# Recognition of a DUF1801 protein by a minibinder

The target was a DUF1801 domain-containing protein from Pseudonocardiaceae.

Target sequence: MTYTADPRVDAYIDALPEWQQAVCHEVRELVHAADPEVEETIKRTRQPYFVLEGNVCALLAAKDHVNVFLYDGGIVSDPEGIITAGHDNKTARTVAFWRGDTINARALTAMFRQIIANNRAGGWRKLKREGSCPEGRLRGVERPEGVLQGTPA

Starting binder sequence: HWSLAEVEEQVRRLARNDDNSSLLNFIEEFLQEVMRDEGSSSRARRRAENLAQYIFFEVDDDDGDESDAEDLQEAAEQAMMVLAAMEQ

Structure prediction before any mutation:
Amino acid sequence: MTYTADPRVDAYIDALPEWQQAVCHEVRELVHAADPEVEETIKRTRQPYFVLEGNVCALLAAKDHVNVFLYDGGIVSDPEGIITAGHDNKTARTVAFWRGDTINARALTAMFRQIIANNRAGGWRKLKREGSCPEGRLRGVERPEGVLQGTPA
Amino acid sequence: HWSLAEVEEQVRRLARNDDNSSLLNFIEEFLQEVMRDEGSSSRARRRAENLAQYIFFEVDDDDGDESDAEDLQEAAEQAMMVLAAMEQ
């Protein structure tokens, strides 16, 4: 898979313990495999972000685990149950990996592809960014009745 | 590593200058350092991680986005709570 690596993302990963580097490298490969137009950048000061017409995912390494933030993770299907946290958030979800965890590459790539497809369709985040306030609901985004129960405080 | 006094001074300086973007960036860098710091207590690391996730998920900050000043101020206030927990 060919993509343009951002040296700042390289620097972030290189500073981590070897096992966290391995997790970050595999996730990085999976998000680029999801779509060749995915780009890398740095947001939130030092965090690697992977973007295509909006955020797809981001990496945040903690002391004993690595978080993969999925910016539309609550909107996409998770039939294999890989999401580990963030169910109380509006749309963002987290997949966390501890030392020794196996990455479910197929499930994670499928989630990346769905998030990218939503972004390309104009996604509610893109509309929010352009207008600051959605004018009702634009095409391609609906509020599922069953999913709203995942937003109670 | 930052001492609590140094963190407070930087936060106050950036706030006095009305540089909310720089203030948020400083807070984000500080939280990321705390959440990885072996010298910090488990409580401080957990609070830092929870606040970082809150900022990343709840503060509307896409590339080139028009985040509200209110969202940035709320993030700064939550970061001061992390600072207070570190004094314990």

All structures and binding outcomes described here were computed, and none was measured.

## Helices 2 and 3 beside target Lys63

Met35Asp, in helix 2 of the starting binder, was predicted to impair binding. The methionine had rested against target Leu60 and Ala62, its backbone hydrogen-bonded to that of Lys63. The mutant could not be placed reliably, perhaps because a carboxylate is costly to bury against nonpolar groups. The starting design remained the template, the best design so far.

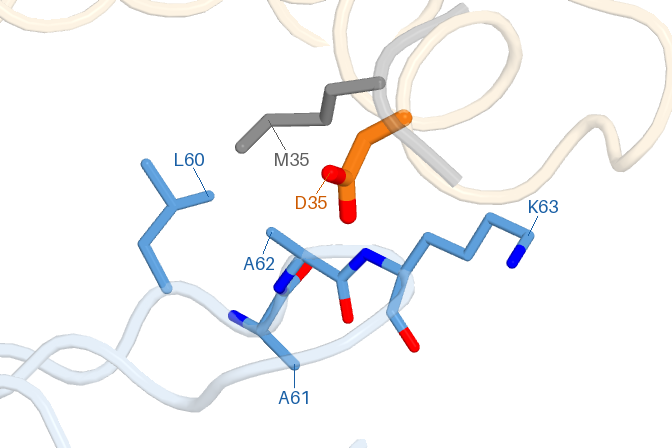
Met35Asp overlaid on the template's pose near target Leu60, Ala62 and Lys63, with the old side chain gray, the new one orange and target residues blue. Each close-up shows one of several predicted models, with close polar atoms joined by dashes; the text follows the consensus of the predictions, so the two can differ.

With Arg45Trp, Phe56Pro and Asp61Trp together, predicted binding was weaker. In the template, Arg45 lay against target Lys63, Phe56 touched target Arg44, Gln47, Leu60 and Phe69, and Asp61 paired with target Arg44. No dependable pose emerged. Proline may have disrupted helix 3, but its effect could not be separated from those of the tryptophans.

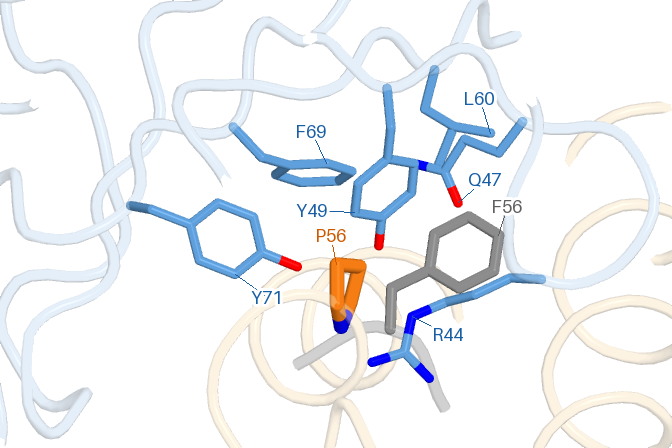
Phe56Pro among target Arg44, Gln47, Leu60 and Phe69.

Arg45Val alone left predicted affinity about the same and was not kept. Valine preserved contact with target Lys63 while removing a neighboring positive charge. The binder shifted, gaining a backbone hydrogen bond from its Ser40 to that lysine but losing bonds to target Gln47 and Ala61, so gains and losses may have cancelled.

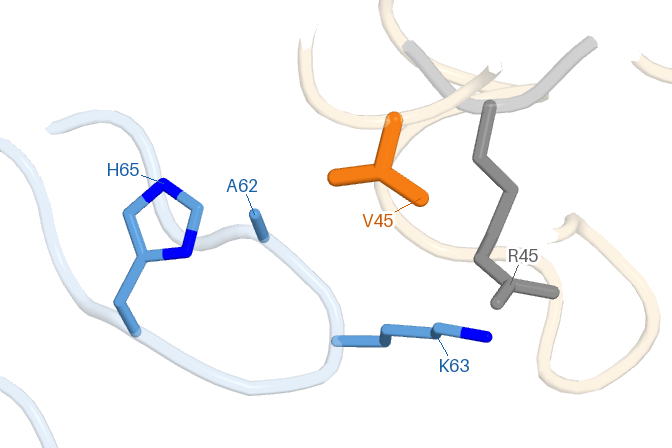
Arg45Val beside target Ala62, Lys63 and His65.

## Target Arg44, Arg46 and the adjoining strands

The mutant combining Asn25Asp, Glu28Ser and Glu29Ser was predicted to improve binding and became the template. The glutamates had formed salt bridges with target Arg44 and Arg46, respectively. In the shifted pose, binder Asp25 took over the bridge to Arg44, against which binder Leu24 and Ser28 also lay, while Ser29 made little contact. Position 25 may have presented the charge better, although no substitution was tested alone.

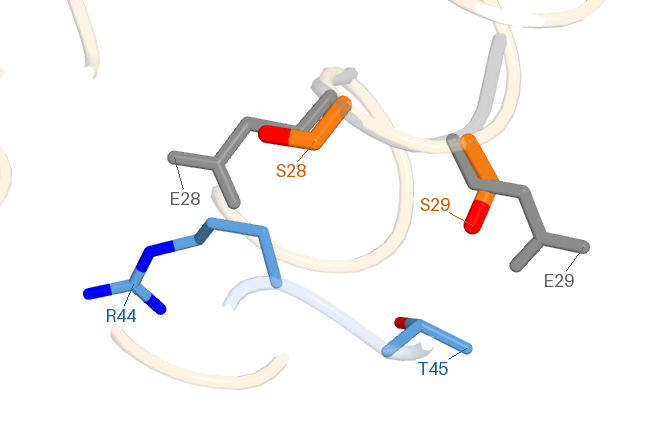
Glu28Ser and Glu29Ser near target Arg44 and Thr45, with the earlier binder overlaid on the new pose.

When Glu49Asn, Asn50Leu, Glu58Val and Val59Trp were combined, predicted affinity fell sharply, and no reliable complex was found. Of the four binder residues, only Glu49 had made steady contact, hydrogen-bonding to target His65 and Asn67. A shorter, neutral asparagine might have missed those partners, though the other substitutions could also have contributed.

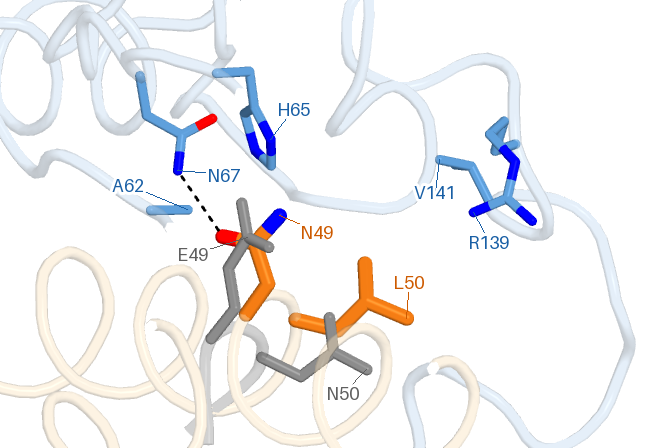
Glu49Asn and Asn50Leu with target Ala62, His65 and Asn67.

Phe56Asn made little difference to predicted binding, and the template was retained. The ring's packing against target Gln47, Leu60 and Phe69 gave way to a hydrogen bond with Gln47. As the binder moved, its Asp25 and Asp60 lost salt bridges to target Arg44, while its Gln32 and Ile55 gained contacts there. The ring was apparently dispensable.

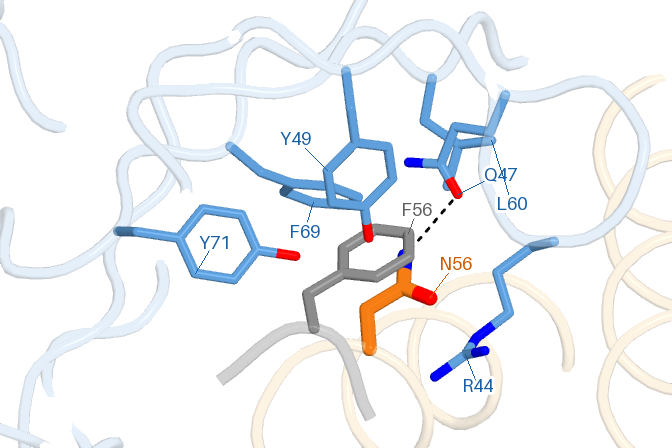
Phe56Asn with target Arg44, Gln47, Leu60 and Phe69.

After Ser29Tyr, predicted affinity was essentially unchanged. Serine had only grazed target Arg44 and Thr45, whereas tyrosine leaned on Arg46. Binder Asp25 gained a backbone hydrogen bond to target Thr45, and binder Asp62 lost a bond to target Asn55. The larger side chain brought no evident advantage and was not adopted.

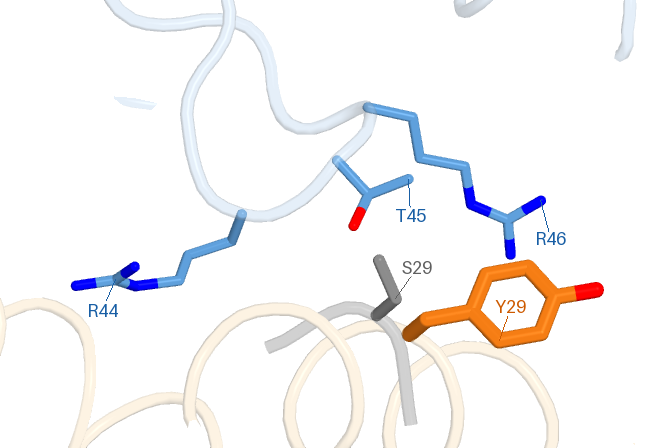
Ser29Tyr beside target Arg44, Thr45 and Arg46.

## The strand surface around target Ala62 and Phe69

Met35Ala gave stronger predicted binding and was carried forward. Alanine gave up target Leu60 but kept the contact with Ala62 and the backbone bond to Lys63. The pose adjusted, bringing binder Gln32 to target Arg44 and Gln47, while binder Ala52 replaced Phe57 against target Phe69. Taken with Met35Asp, this suggested that a smaller residue helped the helix settle, provided it was nonpolar.

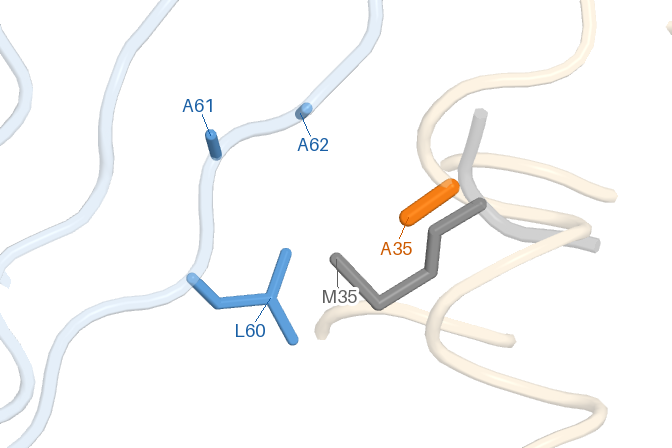
Met35Ala facing target Leu60, Ala61 and Ala62.

Leu24Glu, Glu38Pro, Glu58Asp and Asp60Glu together were predicted to impair binding severely. Binder Leu24 and Asp60 had both engaged target Arg44, with Asp60 also bonded to target Tyr49. Binder Glu38 had touched target Lys63, and Glu58 had no stable partner. The mutant's placement was too uncertain to reveal a cause, although lost nonpolar packing or a loop constrained by proline was plausible.

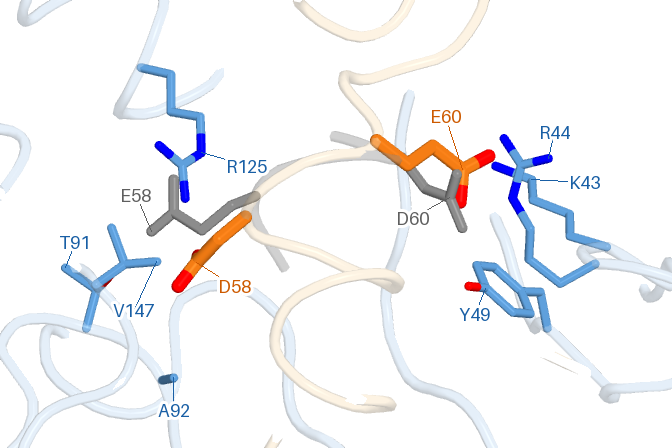
Asp60Glu and Glu58Asp overlaid on the template's pose near target Arg44, Tyr49, Thr91 and Ala92.

The single substitution Gln53Asp made predicted binding far weaker. Glutamine had lain across target Phe69 and Ala92 and hydrogen-bonded to Thr94 and the backbone of Arg93. Aspartate retained only the Phe69 contact. It is one methylene shorter and lacks the amide's hydrogen-bond donor, which probably explained the loss.

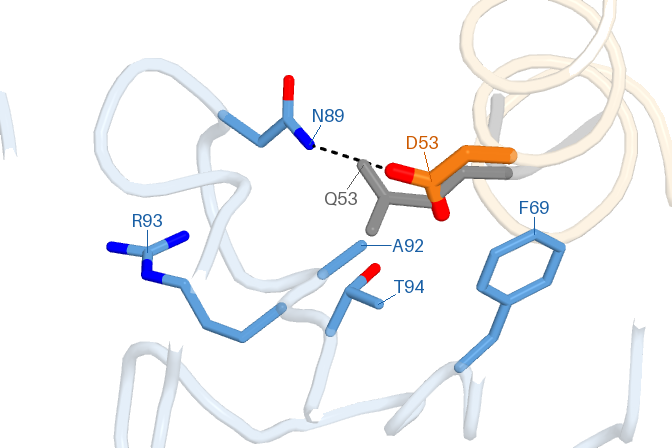
Gln53Asp with target Phe69, Ala92, Arg93 and Thr94.

With Glu33Asp, Ser40Ala, Arg45Val and Phe56Asn, predicted affinity rose, and all four entered the template. Binder Asp33 preserved a salt bridge to target Arg46. The backbones of binder Asp37, Glu38 and Ala40 gained hydrogen bonds to target Lys63, which no longer had an arginine's charge beside it. Binder Asn56 traded broad aromatic packing for hydrogen bonds to target Gln47 and Tyr49. Arg45Val and Phe56Asn had each been neutral on earlier templates, so the gain may have come from the other two substitutions, the combination or the changed background.

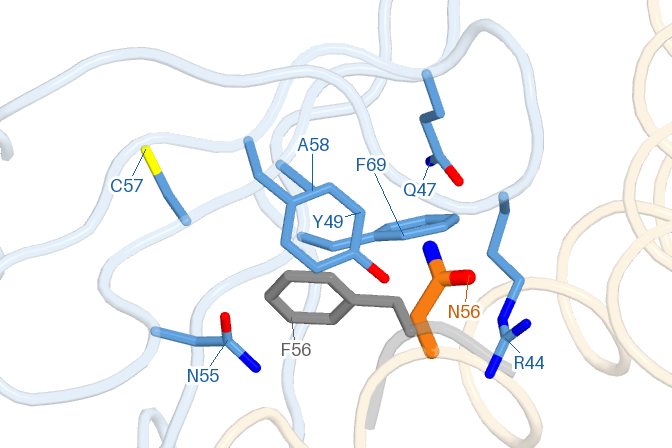
Phe56Asn among target Gln47, Tyr49, Asn55 and Phe69.

A mutant carrying Asp33Val, Glu49Tyr, Glu58Asp and Val59Ala showed a large fall in predicted affinity and had no trustworthy pose. It removed the carboxylates that had engaged target Arg46, His65 and Asn67. It also shortened binder Glu58, which by now reached the backbone of target Thr91 and Ala92, whereas binder Val59 had no steady partner. Both mutants that replaced Glu49 thus fared badly, though neither isolated its role.

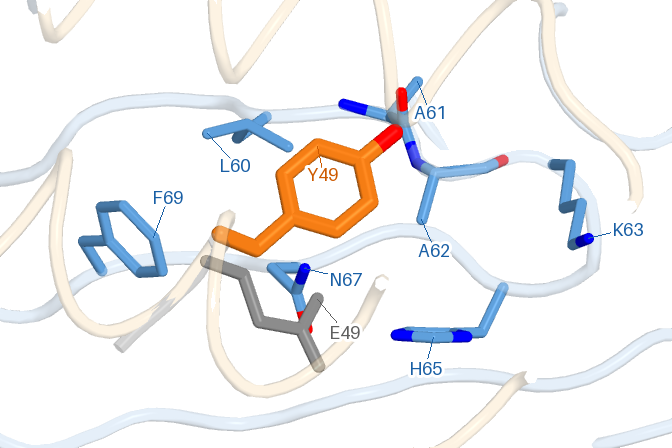
Glu49Tyr overlaid on the template's pose near target His65, Asn67 and Phe69.

## The rim around target Arg44 and the binder's acidic loop

Leu24Met was predicted to improve binding and was retained. Like leucine, methionine lay against target Arg44. Binder Asp25 now packed there too, and binder Glu58 gained contact with target Asn89. The flexible, unbranched side chain may have fitted the arginine better, but the contacts explained the gain only partly.

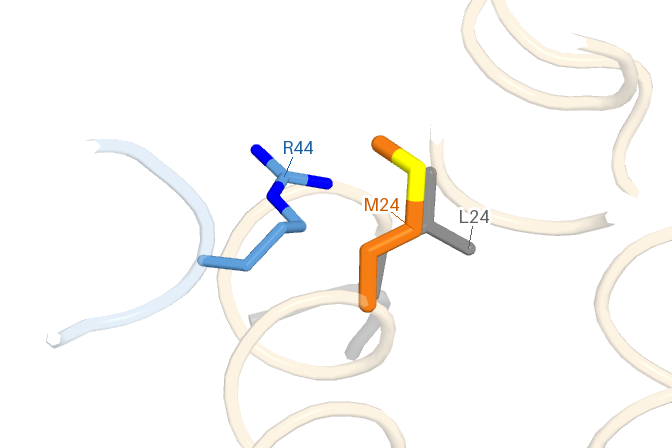
Leu24Met beside target Arg44.

Ser22Glu had no appreciable effect on predicted binding and was not kept. Neither residue made lasting contact with the target, so the added charge presumably found no partner.

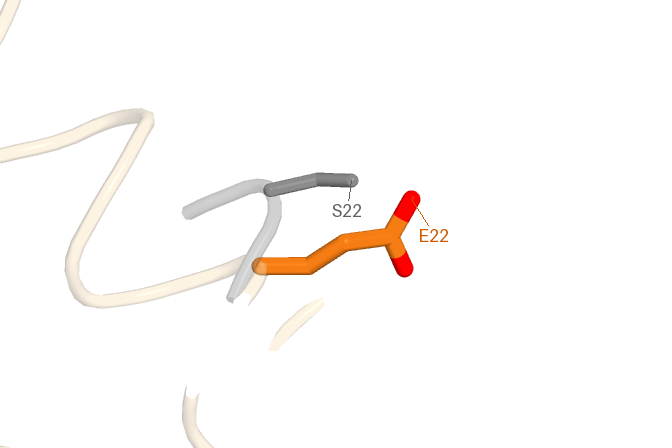
Ser22Glu, with no target residue near enough to be drawn.

For Ser28Pro, Phe57Met, Asp60Ile and Asp62Glu together, predicted binding was much weaker. Binder Phe57 had come to occupy the surface once covered by Phe56. Methionine kept target Phe69, Leu70, Tyr71 and Ala92 but lost Tyr49, Asn55, Cys57 and Ala58. Target Arg44 lost its salt bridges to binder positions 25 and 60 and its packing with Met24, and Pro28 scarcely reached it. Binder Glu62 lost the hydrogen bond that aspartate had made to the backbone of target Asn55. Any of these losses could have contributed.

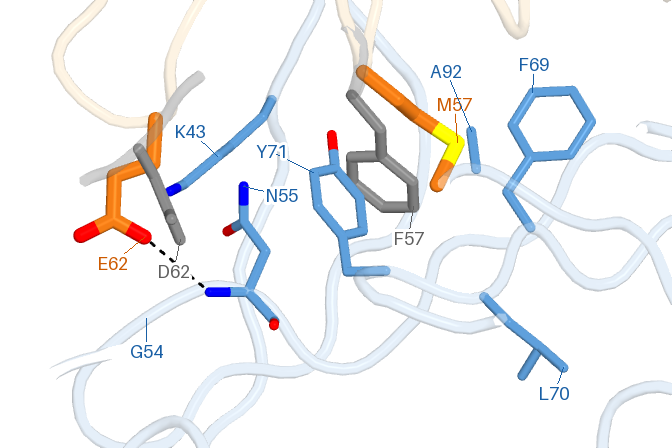
Phe57Met and Asp62Glu with target Gly54, Asn55, Phe69 and Tyr71.

## The interface as a whole

The best design was the template established by Leu24Met, which also carried Asn25Asp, Glu28Ser, Glu29Ser, Glu33Asp, Met35Ala, Ser40Ala, Arg45Val and Phe56Asn. Its interface was modelled with confidence, and its predicted binding was far stronger than that of the starting binder.

Final binder sequence: HWSLAEVEEQVRRLARNDDNSSLMDFISSFLQDVARDEGASSRAVRRAENLAQYINFEVDDDDGDESDAEDLQEAAEQAMMVLAAMEQ

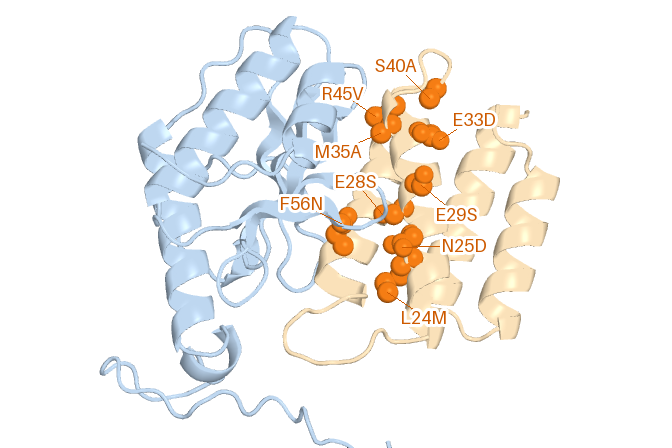
The final complex, with the target pale blue, the binder pale orange and side chains that differ from the start as orange spheres.

On helix 2, the predictions favored acids at binder positions 25 and 33, paired with target Arg44 and Arg46, along with methionine at 24 and a small nonpolar residue at 35. Binder Gln32 and Arg36 supplied hydrogen bonds but were never varied. The following loop met target Lys63 through its backbone.

On helix 3, the predictions favored glutamine's long amide at 53 and, less certainly, glutamate at 49 and an aromatic ring at 57, while 56 accepted a polar residue. Beyond the helix, the binder's aspartates at 60 to 63 engaged target Arg44, Asn55 and Arg125.

The clearest substitutions to avoid were aspartate at binder positions 35 and 53. On the evidence of combined substitutions only, the predictions also disfavored introducing proline at the interface and removing the acids at 49 and 60.